A phenylalanine on a strand of the target, a WYL domain-containing protein from Candidatus Aeolococcaceae, was met by both chains of the starting antibody Fv. Basic side chains lay nearby, and a helix formed another part of the site.

Target sequence: MPTHDVTRVIESAVGERQVLRVTYAALDGTTATIEVEPLAIRFNKSKHRVLWVWSRRHGHVEELLWDGIEGAVPTGENFAPRPWIEPES

Starting design: VH: QVQLVQSGAEVKKPGSSVKVSCKASGGSFSSYAISWVRQAPGQGLEWMGGIIIILGTANYAQKFQGRVTITADESTSTAYMELSSLRSEDTAVYYCARSSEAFDGWLSIWGQGTMVTVSS VL: DIQMTQSPSTLSASVGDRVTITCRASRDIDFLLAWYQQKPGKAPKLLIYLADDLESGVPSRFSGSGSGTEFTLTISSLQPDDFATYYCQQFYDYYLLTFGGGTKVEIK

Backbone model:
């Protein structure tokens, strides 16, 4: 579960299109630091709260479980909007 | 137990402004979003806008853009809605309401409503 | 802004009837929809969130269904306490909300 400070960083980055370095604890027990373009805070089809991101490493949209986000730091880079990107419906 | 308590009824003249307060008690104010919803007599619910408290940013329905200002004061756990250039069709009950969490878009807690009457 | 259209505007029903109210969105909103009940002189009360999740304390005769653009609120066996006006509300973006026009459920 992200802290209030981490939550503020993420919400600001979504609104201002800031690239984030996110510390994420995956369900398989691994923790990684990943660089992402944060797109939206949404519910996925299983009704879990997620951060919807463009993964720069993998080159596609991914969902980070909100409760798995342990940290977030702006990289200082902004990203351009990708208007053709839609979450899976 | 979280409650939203609104300021009392107001009677206003056309062309004036009204500012309605919404004080939250029994919870963590900074973690939520507050919406303002009005209802004219015999009519449906109309979302006017809302504020995401932790960000301090307000968003408005297009119909009210330019006439409504929504603010919050974290030190008093109070949100405000100000509607300017009042007309008779602004006569309504004005509700504040909040989500359970900041990103929940549904409104689980509602204030008691504030009647605003605009007449000459 | 996302438009929400409710139908019917008014319906007449008797205690014990199965009541169905429909809400249509102007675009795909996934399951990001809530239902409210309102009685005269009172604030709305949340019934259902995320299309089909029942709020705590709401009787199990209320249920929601749907996704995408079409949603339904069902009352399986109408009770005297259920004569009220019902509203749907979309929250596809959590910061930009829209209500439907309402459905008044009256005694037949």
């Amino acid at each position: 579960m992200p802290t209030h400070d981490v939550t503020r960083v993420i919400e600001s980055a979504v609104g201002e299109r800031q690239v984030l370095r996110v510390t994420y604890a995956a369900l398989d027990g691994t923790t990684a630091t990943i660089e992402v373009e944060p797109l939206a805070i949404r519910f996925n089809k299983s009704k879990h709260r997620v951060l919807w991101v463009w993964s720069r490493r993998h080159g596609h949209v991914e969902e980070l479980l909100w409760d798995g986000i342990e940290g977030a730091v702006p990289t200082g880079e902004n990203f351009a909007p990708r208007p053709w990107i839609e979450p899976e419906s | 137990q979280v409650q939203l308590v609104q300021s009392g009824a107001e009677v206003k003249k056309p062309g004036s402004s009204v500012k309605v307060s919404c004080k939250a008690s029994g919870g963590s104010f900074s973690s939520y979003a507050i919406s303002w919803v009005r209802q004219a007599p015999g009519q449906g619910l109309e979302w006017m806008g809302g504020i995401i408290i932790i960000l301090g940013t307000a968003n408005y329905a297009q119909k009210f853009q330019g006439r409504v200002t929504i603010t919050a004061d974290e030190s008093t756990s109070t949100a405000y809605m100000e509607l300017s250039s009042l007309r008779s069709e602004d006569t309504a009950v004005y509700y504040c309401a909040r989500s359970s969490e900041a990103f929940d878009g549904w409104l689980s807690i509602w204030g008691q409503g504030t009647m605003v009457t605009v007449s000459s | 802004d996302i438009q929400m259209t409710q139908s019917p505007s008014t319906l007449s029903a008797s205690v014990g009837d199965r009541v169905t109210i429909t809400c249509r969105a102007s675009r795909d909103i996934d399951f990001l929809l809530a239902w409210y009940q309102q009685k005269p002189g009172k604030a709305p009360k949340l019934l259902i969130y995320l299309a089909d999740d029942l709020e705590s304390g709401v009787p199990s005769r209320f249920s929601g269904s749907g996704s995408g653009t079409e949603f339904t609120l069902t009352i399986s066996s109408l009770q005297p306490d259920d004569f009220a006006t019902y509203y749907c509300q979309q929250f596809y973006d959590y910061y930009l909300l829209t209500f439907g026009g309402g459905t008044k459920v009256e005694i037949k």

Both structures and outcomes were computed, with each gain or loss judged from a predicted interface and none from an experiment. Binder residues are labelled heavy or light, and all others belong to the target. Numbering is sequential along each chain.

## Heavy I54L

Heavy I54L, in CDR-H2, gave a predicted gain and became the running best. The isoleucine had rested against His4 and Arg8 on the helix. Leucine kept His4, reached Thr7 and formed a backbone hydrogen bond with Arg8, suggesting a small adjustment in how the loop sat.

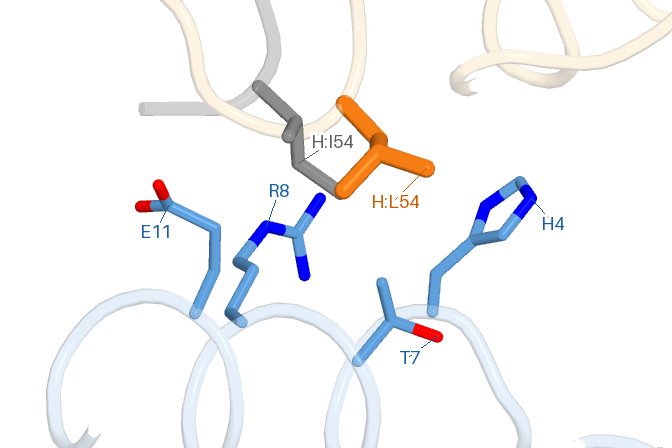
Heavy I54L, with the old side chain in gray, the new one in orange, and target His4, Thr7, Arg8 and Glu11 in blue. Throughout, dashed lines are the polar contacts of just the one model drawn; a bond that most other predictions lack is treated as absent in the text.

## Heavy S31P/F103I/D104E

A large predicted loss followed heavy S31P/F103I/D104E. In CDR-H3, heavy Phe103 had contacted Thr7, Glu11, Ile41, Arg49 and Trp66, and heavy Asp104 had formed a salt bridge with Arg49. Heavy Ser31 in CDR-H1 had only grazed His4. The mutant could not be placed reliably, and no single mutation could be blamed.

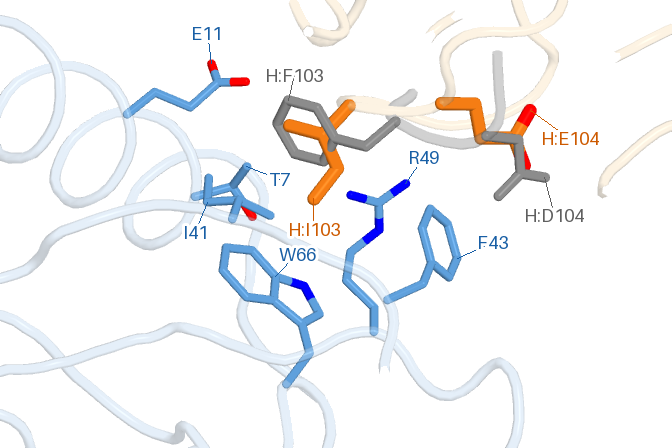
Heavy F103I/D104E with target Thr7, Glu11, Ile41, Phe43, Arg49 and Trp66.

## Light L32Y/Y92N

Light L32Y/Y92N produced a predicted gain, and both mutations were carried forward. In CDR-L1, light Tyr32 retained the leucine's contact with Phe43, added packing against Arg42 and hydrogen-bonded to the Phe43 backbone. In CDR-L3, light Asn92 hydrogen-bonded to Arg42, which the tyrosine had scarcely reached. Light Asp30 also gained a salt bridge with Lys45. The added polar contacts probably helped, although the two mutations were not separated.

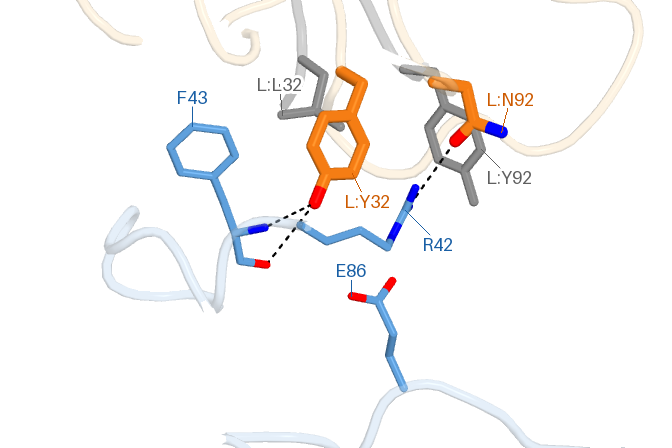
Light L32Y/Y92N with target Arg42, Phe43 and Glu86.

## Light L50Y

Light L50Y caused a large predicted loss. This CDR-L2 leucine had lain against Phe43 and Lys47, with a backbone hydrogen bond to the latter. No dependable pose emerged with tyrosine, perhaps because the ring was too bulky for that space.

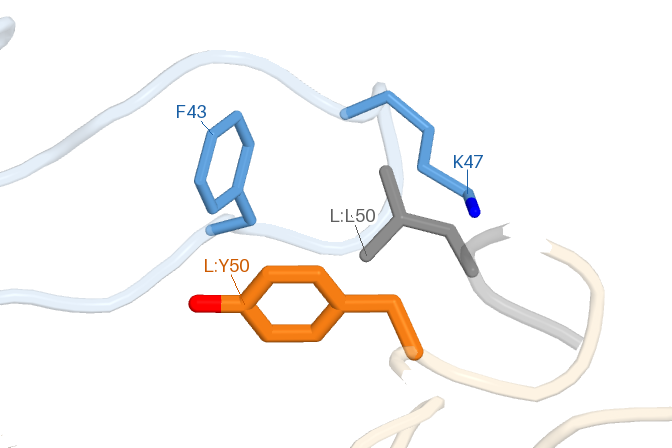
Light L50Y with target Phe43 and Lys47.

## Heavy D104G

Heavy D104G led to a large predicted loss. It removed the carboxylate that paired with Arg49, and the binder's placement became uncertain. The salt bridge therefore appeared important, though glycine may also have loosened CDR-H3.

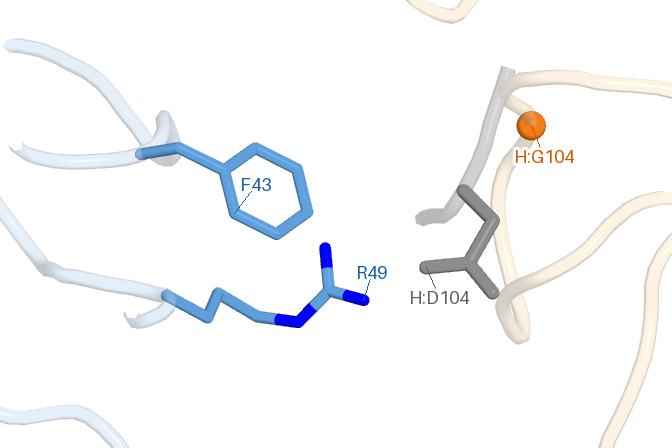
Heavy D104G, laid onto the earlier design's pose, with target Phe43 and Arg49.

## Heavy F103G and light D30I/Y94V

Combining heavy F103G with light D30I/Y94V yielded a predicted gain and a new running best. Glycine gave up the ring's broad packing, and light Val94 lost the tyrosine's hydrogen bond to Glu11. Light Ile30 lost the salt bridge with Lys45 but lay against Glu86, where the aspartate had brought two negative charges together.

Elsewhere, heavy Ser30 gained a hydrogen bond to His4, heavy Leu55 reached Ser12, and heavy Glu74 in the framework paired with Arg8, while light Asp53 lost its bridge to Lys47. Relief of repulsion and closer seating on the helix may have outweighed the losses, but the credit could not be divided.

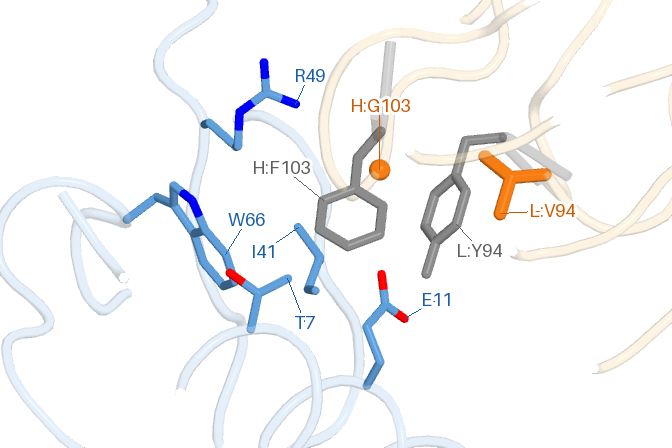
Heavy F103G and light Y94V with target Thr7, Glu11, Ile41, Arg49 and Trp66.

## Heavy G103R

For heavy G103R, the result was a large predicted loss. Glycine had made only glancing contacts, whereas arginine touched Ile41 and formed a salt bridge with Glu11. However, heavy Ala102 lost its contacts with Ile41 and Arg49, and heavy Glu74 parted from Arg8. Accommodating the long, charged side chain apparently cost more than its new ion pair returned.

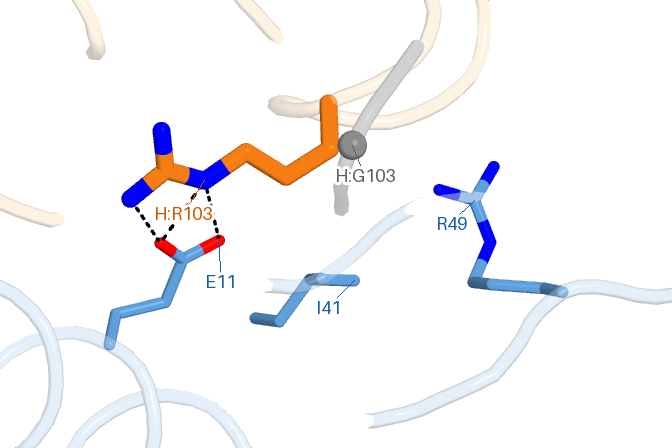
Heavy G103R with target Glu11, Ile41 and Arg49.

## Heavy L54I

The reversion heavy L54I left the prediction essentially unchanged, and leucine stayed. Isoleucine preserved the contacts with Thr7 and Arg8, including the backbone hydrogen bond, and added His4 and Glu11. Leucine's earlier advantage thus seemed to depend on the surrounding design.

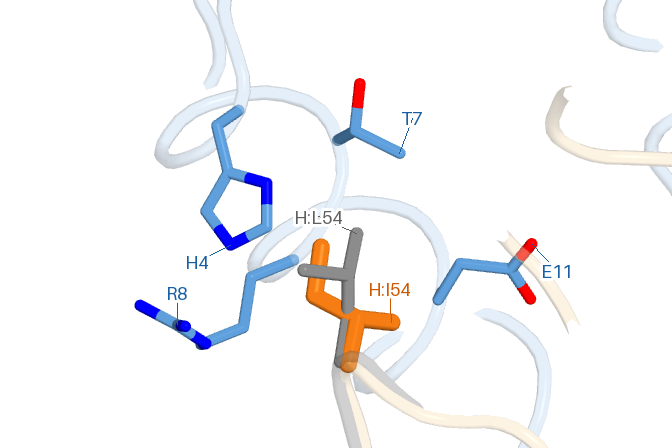
Heavy L54I with target His4, Thr7, Arg8 and Glu11.

## Heavy G103Y and light Y32E

Heavy G103Y with light Y32E brought a large predicted loss and no trustworthy pose. Light Tyr32 had packed against and hydrogen-bonded to Arg42, Phe43 and Glu86, so glutamate removed a well-used ring and may have repelled Glu86. The effect of added bulk at heavy position 103, previously in marginal contact, could not be separated.

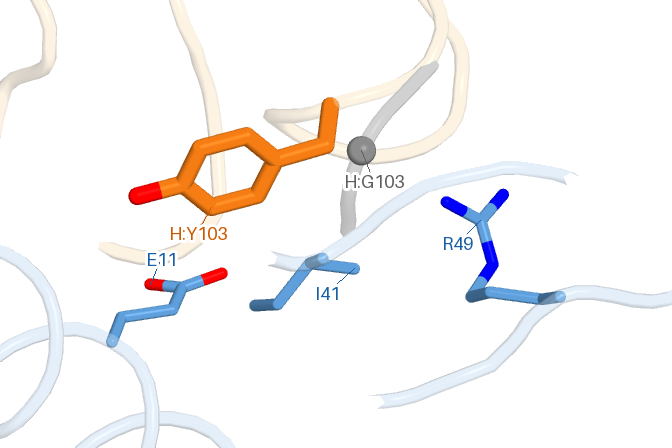
Heavy G103Y with target Glu11, Ile41 and Arg49.

## Heavy L55D/D104Y and light D53R

The mutant carrying heavy L55D/D104Y and light D53R showed a large predicted loss. Its pose was unreliable, leaving only the old contacts as clues. An acid replaced the leucine beside Glu11 and Ser12, Arg49 lost its charged partner, and a positive charge arrived near Lys47. Any of these could have contributed.

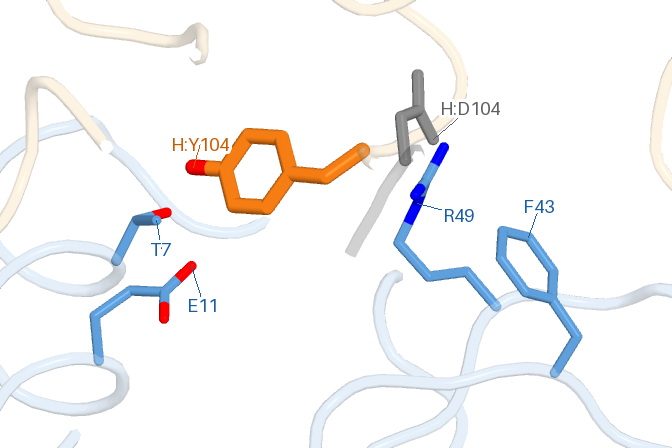
Heavy D104Y, laid onto the earlier design's pose, with target Thr7, Glu11, Phe43 and Arg49.

## Heavy L55F and light D52L

Pairing heavy L55F with light D52L resulted in a large predicted loss. The pose shifted, and heavy Phe55 met Ser12, Gly15 and Glu16 in place of the leucine's Glu11 and Ser12. Light Leu52 only brushed Lys47, with which the aspartate had formed a salt bridge. Heavy-chain contacts with His4, Ile41 and Arg49 were also lost. The larger ring, the missing charge or both may have displaced the binder.

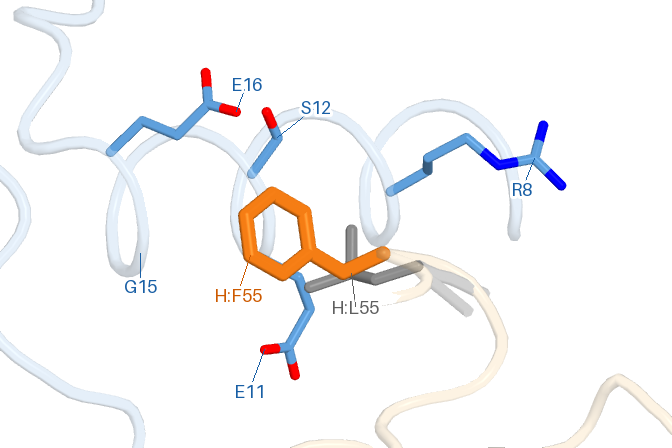
Heavy L55F with target Arg8, Glu11, Ser12, Gly15 and Glu16.

## Light F31L/Y32D/L50S

Light F31L/Y32D/L50S incurred a large predicted loss. All three original side chains had pressed against Phe43, and light Phe31 had also touched Asn44 and Lys47. The mutant's position was uncertain, but the smaller or more polar replacements plausibly stripped away much of the nonpolar surface around Phe43.

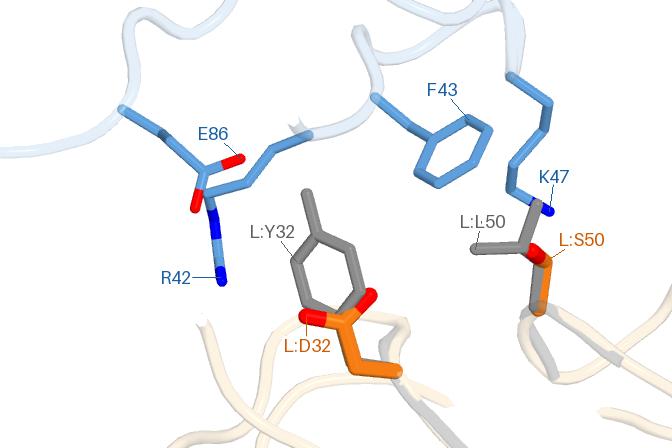
Light Y32D/L50S, laid onto the earlier design's pose, with target Arg42, Phe43, Lys47 and Glu86.

## Heavy L55D and light I30Y

Heavy L55D with light I30Y gave a predicted loss. Packing against Glu11 and Ser12 dwindled to a faint contact between heavy Asp55 and Glu11, consistent with repulsion between acids. Light Tyr30 gave up the isoleucine's contact with Glu86 and only skimmed Arg42, while heavy Ser30 lost its hydrogen bond to His4. Either mutation could have been responsible.

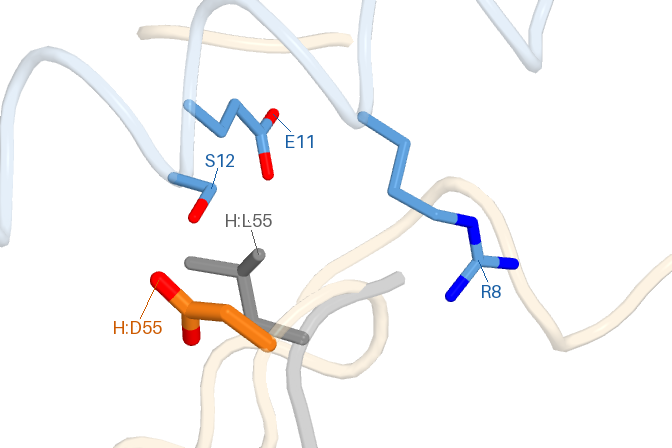
Heavy L55D with target Arg8, Glu11 and Ser12.

## Light L50F

With light L50F came a large predicted loss. The binder moved so that this position faced Thr7 and Glu11 instead of Phe43 and Lys47, and heavy-chain contacts with His4, Thr7 and Arg49 were lost. Together with the tyrosine mutant, this suggested that an aromatic ring fitted poorly in the leucine's place.

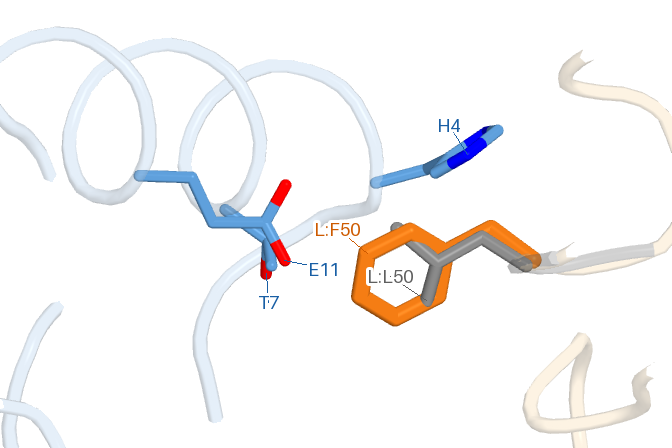
Light L50F, with the old binder laid onto the new pose, beside target His4, Thr7 and Glu11.

## Light D52N

Light D52N was about neutral in the prediction and was not retained. The salt bridge with Lys47 became a hydrogen bond, and neighbouring light Asp53 took up the ion pair, which probably compensated. The hydrogen bond from heavy Ser30 to His4 disappeared without evident cost.

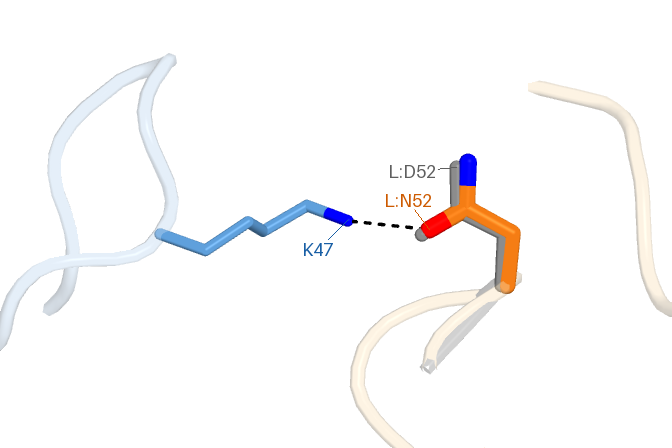
Light D52N with target Lys47.

## Heavy L55I and light Y32W

Heavy L55I with light Y32W registered a large predicted loss. Heavy Ile55 kept Glu11 and Ser12, but light Trp32 retained only packing against Arg42 and none of the tyrosine's hydrogen bonds. Heavy-chain contacts with Arg8, Ile41 and Arg49 also went, while light Arg27 reached Glu88 and light Asp53 paired with Lys47. The tryptophan, larger and lacking a hydroxyl, was the likelier cause, though it was not tested alone.

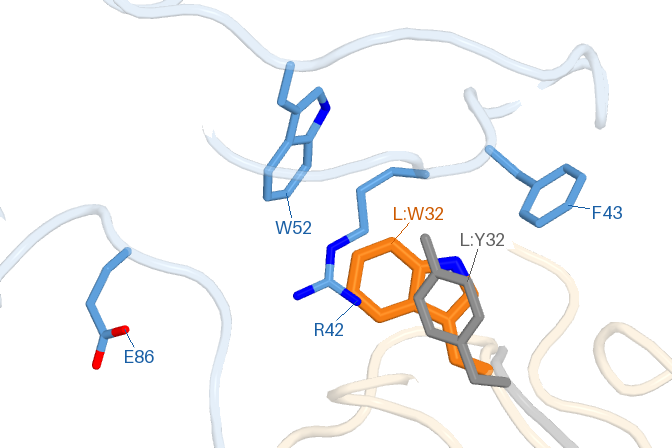
Light Y32W with target Arg42, Phe43, Trp52 and Glu86.

## The final design and the target's preferences

The best design carried heavy I54L/F103G and light D30I/L32Y/Y92N/Y94V. It showed a large predicted gain over the start, with a confidently modelled interface.

Final design: VH: QVQLVQSGAEVKKPGSSVKVSCKASGGSFSSYAISWVRQAPGQGLEWMGGIIILLGTANYAQKFQGRVTITADESTSTAYMELSSLRSEDTAVYYCARSSEAGDGWLSIWGQGTMVTVSS VL: DIQMTQSPSTLSASVGDRVTITCRASRDIIFYLAWYQQKPGKAPKLLIYLADDLESGVPSRFSGSGSGTEFTLTISSLQPDDFATYYCQQFNDVYLLTFGGGTKVEIK

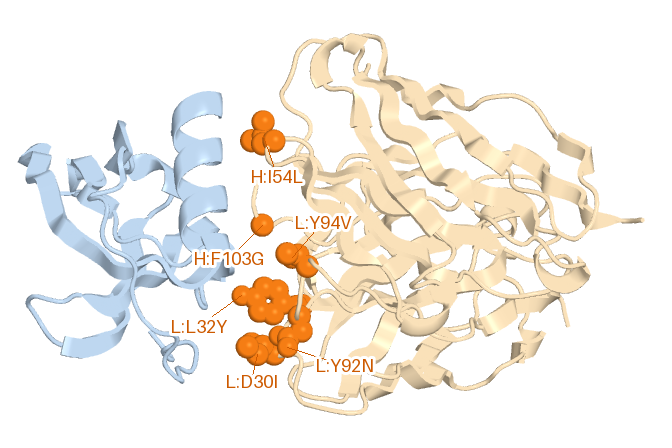
The final complex, with the target in pale blue, the binder in pale orange and side chains that differ from the start as orange spheres.

The predictions favored surrounding Phe43 with aromatic and aliphatic side chains: light Phe31, light Tyr32, light Leu50 and heavy Trp106. Tyrosine appeared to suit light position 32 by combining packing with hydrogen bonds, and leucine was preferred to either ring tried at light position 50. The nearby basic residues were matched by acidic or polar partners: heavy Asp104 for Arg49, light Asn92 for Arg42, and light Asp52 for Lys47, where asparagine also served with an acid next door.

Along the helix, the predictions favored aliphatic residues, with leucine or, in the final background, isoleucine at heavy position 54 and leucine at heavy position 55. Glycine sufficed at heavy position 103, with heavy Ala102 covering Ile41 and Trp66.

The clearest changes to avoid were tyrosine or phenylalanine at light position 50, glycine at heavy position 104 and arginine at heavy position 103. Less directly, the combined mutants argued against replacing light Tyr32 or placing acids beside Glu11 and Glu86.